Q: The target is a DUF1033 family protein from an unclassified Sporosarcina: MYEVVYMKADFEPWWMFEEWREYSVTSKTFTDSQSMQEHLQQLIEEMLPQFDYYEHRKGCFHAFWSDSEKHYCEGCEGDSQIYHGIIVLFNDRPNLS

The starting binder is a nanobody: QVQLVESGGGLVQPGGSLRLSCAASRSISSIFEMGWYRQAPGKERESVASHYSSGHTKYADSVKGRFTISRDNAKNTVYLQMNSLKPEDTAVYYCTTSDLFGDDESWGQGTQVTVSS

Modelled complex:
Amino acid sequence: MYEVVYMKADFEPWWMFEEWREYSVTSKTFTDSQSMQEHLQQLIEEMLPQFDYYEHRKGCFHAFWSDSEKHYCEGCEGDSQIYHGIIVLFNDRPNLS
Amino acid sequence: QVQLVESGGGLVQPGGSLRLSCAASRSISSIFEMGWYRQAPGKERESVASHYSSGHTKYADSVKGRFTISRDNAKNTVYLQMNSLKPEDTAVYYCTTSDLFGDDESWGQGTQVTVSS
Repeated sequence: MYEVVYMKADFEPWWMFEEWREYSVTSKTFTDSQSMQEHLQQLIEEMLPQFDYYEHRKGCFHAFWSDSEKHYCEGCEGDSQIYHGIIVLFNDRPNLS
Repeated sequence: QVQLVESGGGLVQPGGSLRLSCAASRSISSIFEMGWYRQAPGKERESVASHYSSGHTKYADSVKGRFTISRDNAKNTVYLQMNSLKPEDTAVYYCTTSDLFGDDESWGQGTQVTVSS
């Protein structure tokens, strides 16, 4: 069972902090790898023009961000960078290549 | 596996230009991401520019407006046009490839760029 999770947080998705699912915005599940890959590719191509920066790691973590999208963090006494993240899971674990 | 060979580095004065080339051992038209990283002595490797198979490009903030990445699919070559060079651009520049669906990446051996009076 594949899952593609779109999330929005003030940390990159590859950290996978314990409560990371609380930042999930949407997700979609797939029974086969090809359908998951087609969805992921379409999502990435839609997001590429929307953000200034993109980084991806390990075949399953993707982060998009722009300098203009920040959230004030009172505990930090400053702005925190907002990341639009995608995590690809297989059986509830990162889909590592 | 893609083999990558960089060329075009050298010594240039501040304000000058260089064009880096990266020749690939196979067709690059379907490669999801091709890009350039650089590493200065004592610093971590950083992304400079990326070109995606969709045609979109991304740049590090420090090089926006000065550097341009492009692909020539017919020549299996990626270019980095570097204008208005600064001493801070001094580094070894590496050509890279990356796939969307795997952890596969390839790196060239690098080409030295030195910006000095």

How does it sit, numbering each chain sequentially?

A: All structures here, and all verdicts on binding, are computed rather than measured. In CDR1, Phe32 lies against target Ile44 and Tyr54, and Glu33 hydrogen-bonds to target His56. In CDR2, the binder's Tyr52, His56 and Lys58 gather around target Leu48. In CDR3, Leu100 and Phe101 rest on the target helix bearing Gln37, Leu40 and Gln41.

Q: Take a binder with threonine in place of Tyr52 and phenylalanine in place of Tyr59. How does it fare?

A: Tyr52 contacts target Leu48 and Tyr54, while Tyr59 grazes target Tyr53. This candidate is far inferior by the score. No reliable pose emerges, perhaps because threonine cannot cover the surface the ring does.

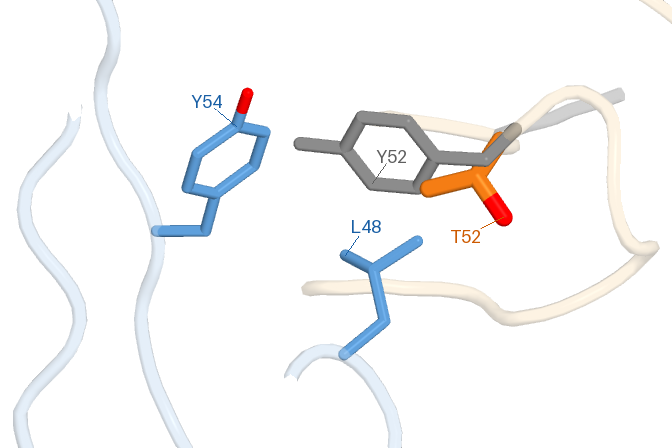
Threonine (orange) in place of Tyr52 (gray), overlaid on the parent pose, with target Leu48 and Tyr54 (blue). Here and below, any dashes link polar atoms that lie close in one sampled model; the text goes by what most predictions agree on, which may be fewer bonds.

Q: What about arginine in place of Tyr52, with lysine in place of Asp99?

A: Tyr52 has those same partners, and Asp99 only brushes target His56. The pair is predicted to be strongly deleterious. The binder's placement is uncertain, but a charged side chain may suit target Leu48 poorly.

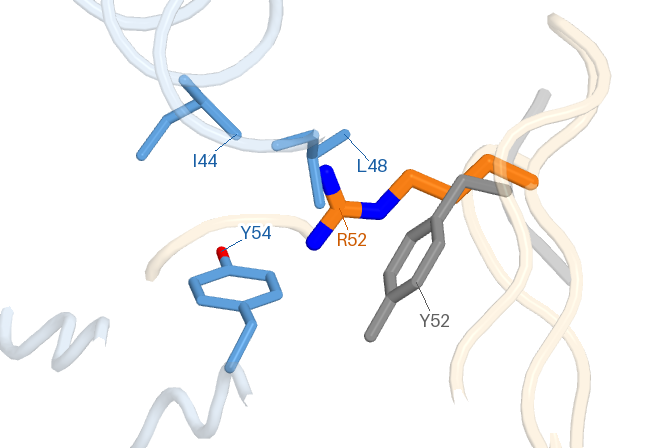
Arginine in place of Tyr52, overlaid on the parent pose, with target Ile44, Leu48 and Tyr54.

Q: And glutamine in place of Ser98, with arginine in place of Glu105?

A: Ser98 hydrogen-bonds to target His56; Glu105 has no lasting contact. This candidate is predicted to bind more tightly and becomes the parent sequence, on which further substitutions are made. Gln98 lies against target His56, which Arg105 grazes. Binder Asp61 and Phe101 gain contacts with target Tyr53 and Met36 respectively, though Asp103 loses a backbone hydrogen bond to target Ser97. Broader packing may explain the gain, which cannot be assigned to either substitution alone.

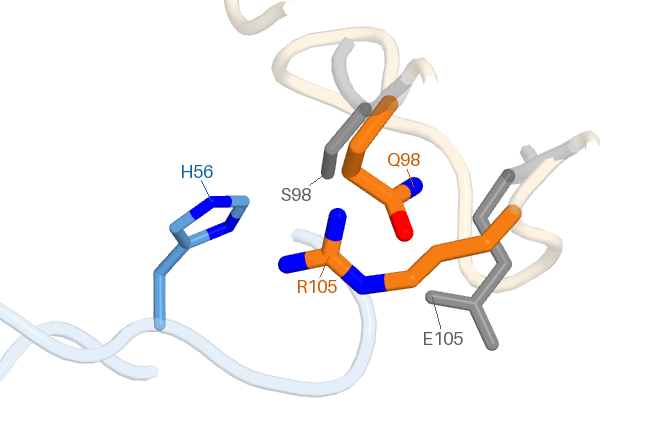
Glutamine in place of Ser98 and arginine in place of Glu105, with target His56.

Q: How do alanine in place of Ser54 and arginine in place of Phe101 compare?

A: Ser54 touches target Glu45, and Phe101 covers target Met36, Gln37 and Leu40. The result is inferior by the score. Ala54 keeps its contact, while Arg101 hydrogen-bonds to target Gln37 but leaves the two hydrophobic residues. A polar bond probably cannot replace that nonpolar packing.

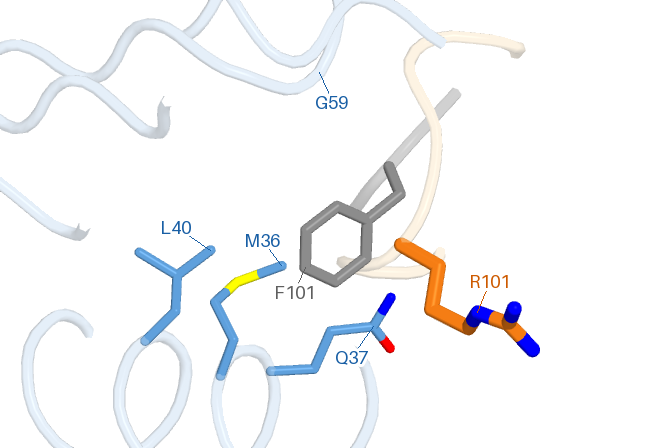
Arginine in place of Phe101, with target Met36, Gln37 and Leu40.

Q: What of proline in place of binder Lys58 and isoleucine in place of Arg105?

A: The lysine hydrogen-bonds to the backbone of target Leu48 and Phe51 and lies beside target Asp52; Arg105 skims target His56. Binding is predicted to be much weaker, with no dependable pose. Proline cannot donate those bonds and may distort the binder's strand.

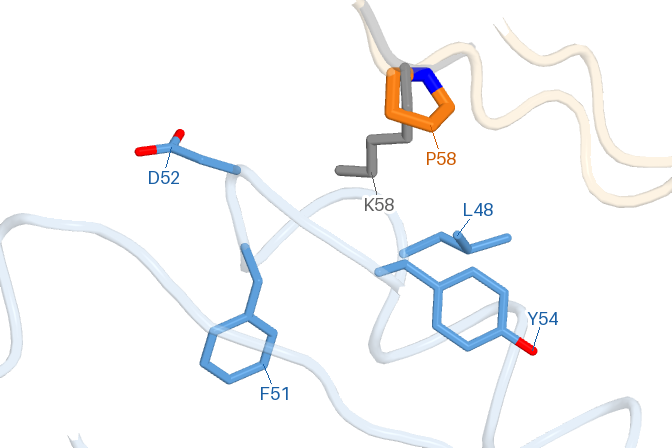
Proline in place of binder Lys58, overlaid on the parent pose, with target Leu48, Phe51 and Asp52.

Q: Suppose there is methionine in place of Phe32 and threonine in place of Arg105?

A: Phe32 now meets target Ile44, Tyr54 and His56, whereas Arg105 hardly reaches that histidine. By the score, this candidate is far inferior. Its pose is unresolved, though flexible methionine plausibly fills the space less well than a flat ring.

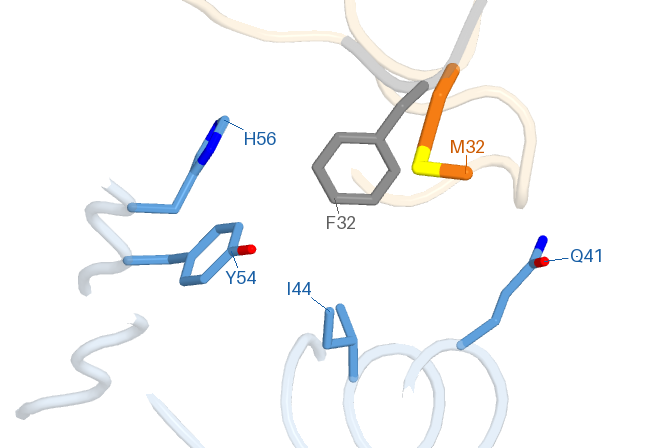
Methionine in place of Phe32, overlaid on the parent pose, with target Ile44, Tyr54 and His56.

Q: What happens with leucine in place of both Ser53 and Gln98?

A: Ser53 lightly touches target Gln41, and Gln98 leans on target His56. These substitutions are predicted to be highly deleterious. The leucines keep those contacts, but binder Glu33 loses its hydrogen bond to target His56, and Phe32 its contact there. That histidine may need a polar neighbor to stay positioned.

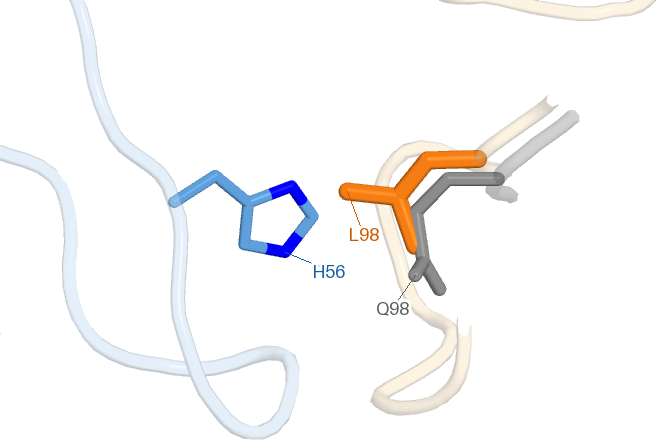
Leucine in place of Gln98, with target His56.

Q: And alanine in place of Gly102, with glutamine in place of Asp103?

A: Gly102 just reaches target Gly59, and Asp103 lies against target Lys58. This candidate is superior by the score and becomes the parent sequence. Ala102 forms a backbone-to-backbone hydrogen bond with target Gly59, and Gln103 spans target Lys58 and Leu96. Alanine may steady the loop while glutamine reaches farther, but their contributions are not separated.

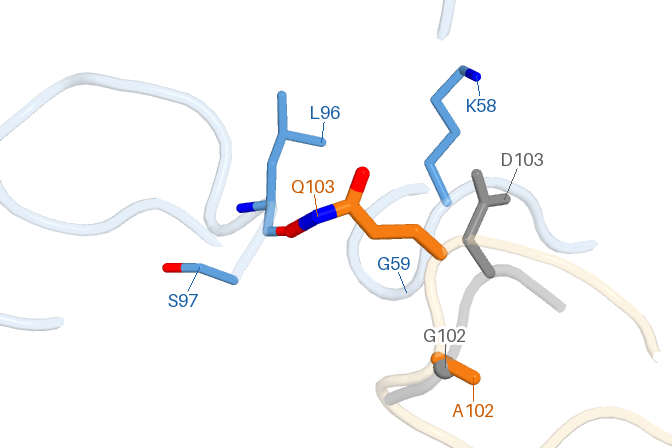
Alanine in place of Gly102 and glutamine in place of Asp103, with target Lys58, Gly59 and Leu96.

Q: How about asparagine in place of Tyr52 and arginine in place of Ser54?

A: Tyr52 rests on target Leu48 and Tyr54, and Ser54 on target Glu45. The candidate is predicted to bind far more weakly and has no trustworthy pose. Any attraction between arginine and the glutamate apparently fails to make up for the tyrosine.

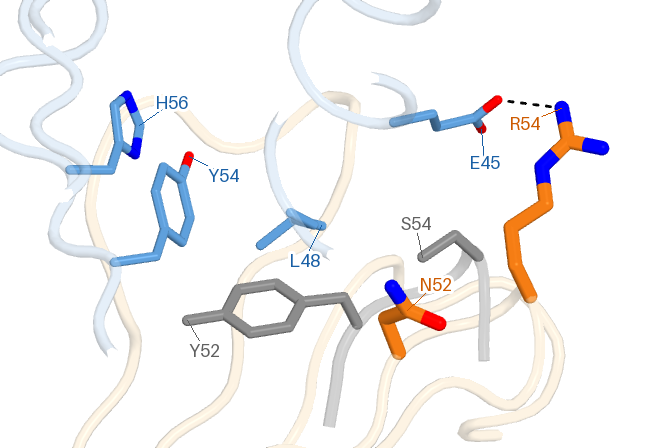
Asparagine in place of Tyr52 and arginine in place of Ser54, with target Glu45, Leu48 and Tyr54.

Q: What does methionine in place of Tyr52 do, alongside glycine in place of Ala102?

A: This alters both the ring against target Leu48 and Tyr54 and the residue bonded to target Gly59. It is predicted to be strongly deleterious. The binder's position is uncertain; hydrophobicity alone may be insufficient at position 52, and glycine may loosen CDR3.

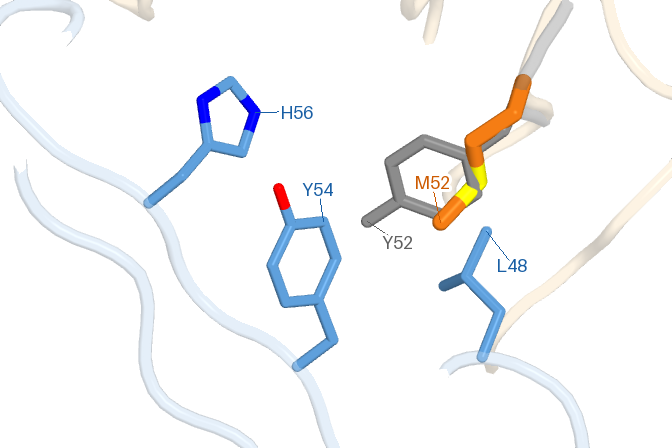
Methionine in place of Tyr52, overlaid on the parent pose, with target Leu48 and Tyr54.

Q: And valine in place of Met34, with tyrosine in place of Gln103?

A: Met34 has no persistent target contact, and Gln103 touches target Lys58 and Leu96. The pair is predicted to be beneficial, and both enter the parent sequence. Tyr103 keeps the same partners, perhaps covering the leucine and the lysine's hydrocarbon stem more fully. Val34 stays out of the interface but could help indirectly.

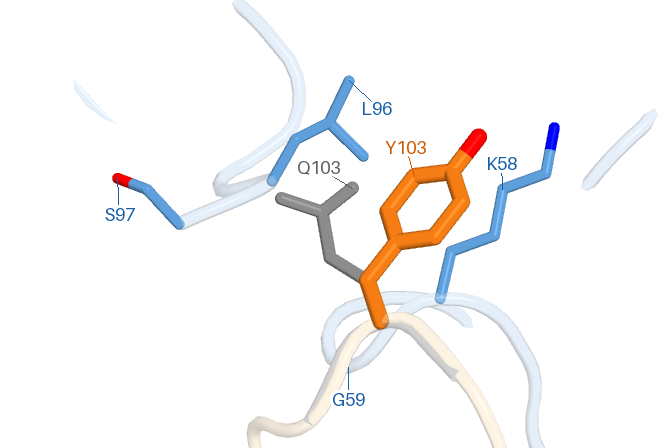
Tyrosine in place of Gln103, with target Lys58 and Leu96.

Q: How does the binder fare with threonine in place of both Phe32 and Tyr52?

A: Both rings touch target Tyr54, with Phe32 also meeting target Ile44 and His56, and Tyr52 meeting target Leu48. The score puts this candidate far below the parent sequence. No pose can be relied on, and two short, branched side chains probably leave much of this largely nonpolar patch uncovered.

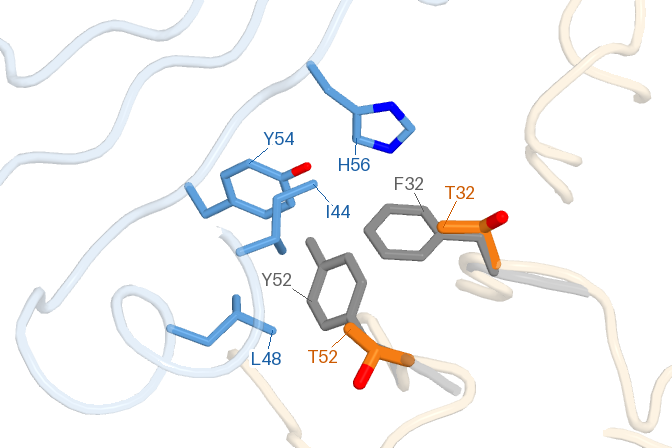
Threonine in place of both Phe32 and Tyr52, overlaid on the parent pose, with target Ile44, Leu48, Tyr54 and His56.

Q: What follows from serine in place of Gln98 and aspartate in place of Tyr103?

A: Gln98 contacts target His56, and Tyr103 target Lys58 and Leu96. This candidate is predicted to bind more weakly. Ser98 only grazes the histidine, Asp103 misses the leucine, and Ala102 loses its bond to target Gly59. Contacts with the target helix also thin, suggesting that shorter side chains seat CDR3 less well.

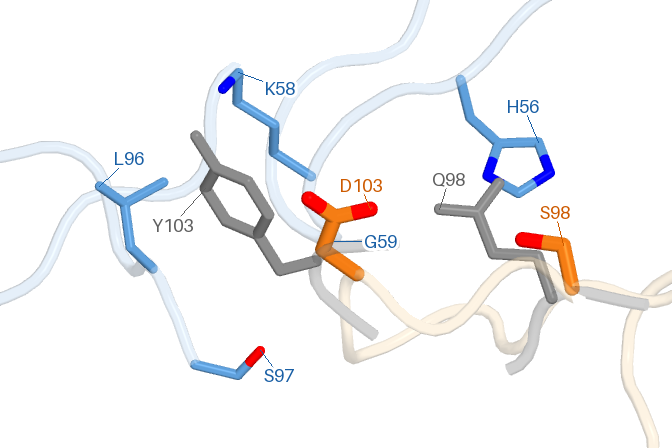
Serine in place of Gln98 and aspartate in place of Tyr103, with target His56, Lys58, Gly59 and Leu96.

Q: What about phenylalanine in place of Tyr52 and isoleucine in place of Leu100?

A: Tyr52 sits on target Leu48 and Tyr54, and Leu100 on target Leu40 and Gln41. The pair is predicted to be strongly deleterious. Phe52 keeps both partners, while Ile100 trades target Gln41 for Ile44. Target His56 gains hydrogen bonds from Gln98 and the Ile100 backbone, but loses its bond to binder Glu33 and its contact with Phe32. Isoleucine's branching may shift the loop, or the tyrosine hydroxyl may matter in a way the contacts do not show.

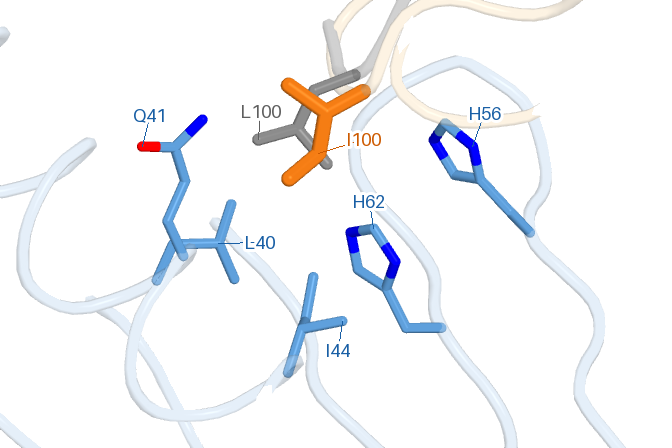
Isoleucine in place of Leu100, with target Leu40, Gln41, Ile44 and His56.

Q: And valine in place of Tyr52, with glutamate in place of Ser54?

A: Tyr52 covers target Leu48 and Tyr54, while Ser54 lies next to target Glu45. This candidate is far inferior by the score, and its placement is unclear. Valine is probably too small to stand in for the ring, and the new glutamate may be repelled by the target's own.

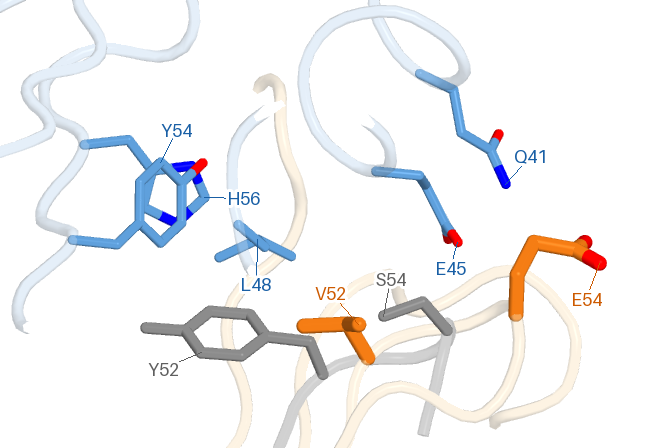
Valine in place of Tyr52 and glutamate in place of Ser54, with target Glu45, Leu48 and Tyr54.

Q: What is the effect of glycine in place of Ala102 and aspartate in place of Tyr103?

A: Ala102 bonds through its backbone to target Gly59, and Tyr103 rests on target Lys58 and Leu96. Binding is predicted to be much weaker. Gly102 merely brushes the target, without that bond, and Asp103 keeps only the lysine. A looser loop and lost nonpolar contact are the likely costs, which a negative charge beside the lysine does not appear to offset.

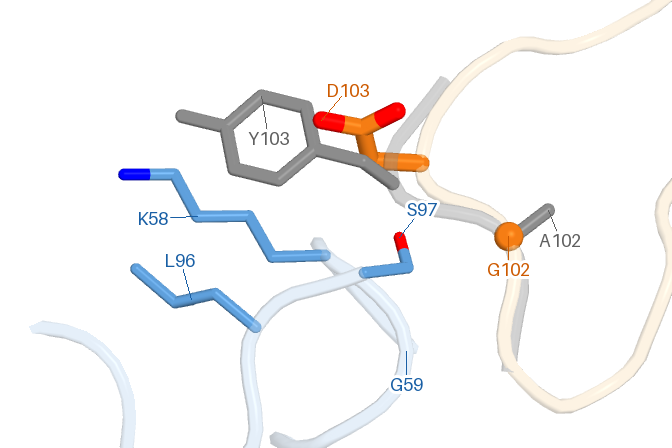
Glycine in place of Ala102 and aspartate in place of Tyr103, with target Lys58, Gly59 and Leu96.

Q: How about arginine in place of Gln98 and proline in place of Tyr103?

A: Gln98 lies against target His56, and Tyr103 against target Lys58 and Leu96. Together the substitutions are predicted to be highly deleterious. Arg98 adds hydrogen bonds to the histidine, including its backbone, but binder Phe32 loses contact with it, and Pro103 falls short of the leucine. The bulky arginine may crowd the site, or proline may bend the loop unfavorably.

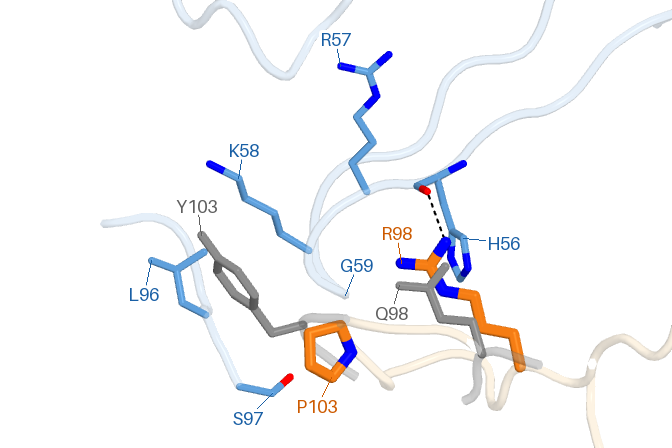
Arginine in place of Gln98 and proline in place of Tyr103, with target His56, Lys58 and Leu96.

Q: Which design is best overall?

A: It is the parent sequence carrying Val34, Gln98, Ala102, Tyr103 and Arg105, which is far superior to the start by the score and has a confidently predicted interface: QVQLVESGGGLVQPGGSLRLSCAASRSISSIFEVGWYRQAPGKERESVASHYSSGHTKYADSVKGRFTISRDNAKNTVYLQMNSLKPEDTAVYYCTTQDLFAYDRSWGQGTQVTVSS

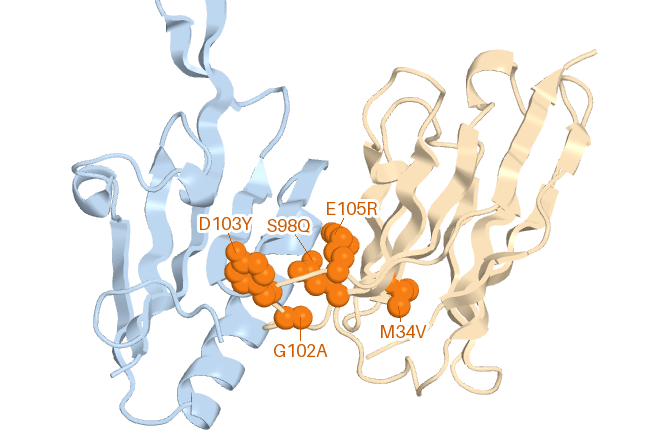
The final complex, with the target pale blue, the binder pale orange and the side chains that differ from the start as orange spheres.

Q: What does this target want from a binder?

A: The predictions favor an aromatic core of binder Phe32 and Tyr52 over target Ile44, Leu48 and Tyr54. Every candidate lacking Tyr52 is far inferior by the score, even with phenylalanine there, although each carries a second substitution. Around that core, they favor binder Lys58 donating hydrogen bonds to the target backbone, and Glu33 bonding to target His56 with a medium-sized, polar Gln98 alongside.

In CDR3, they favor hydrophobic Leu100 and Phe101 on the target helix, Ala102 with its backbone bonded to target Gly59, and a large side chain such as Tyr103 spanning target Lys58 and Leu96.

Because the substitutions come in pairs, the cautions are inferences. The predictions argue against removing the core rings, putting charge at binder position 54 or 101, placing proline at 58 or 103, or returning to Gly102 and Asp103. They also disfavor trading established packing for extra hydrogen bonds, especially around target His56.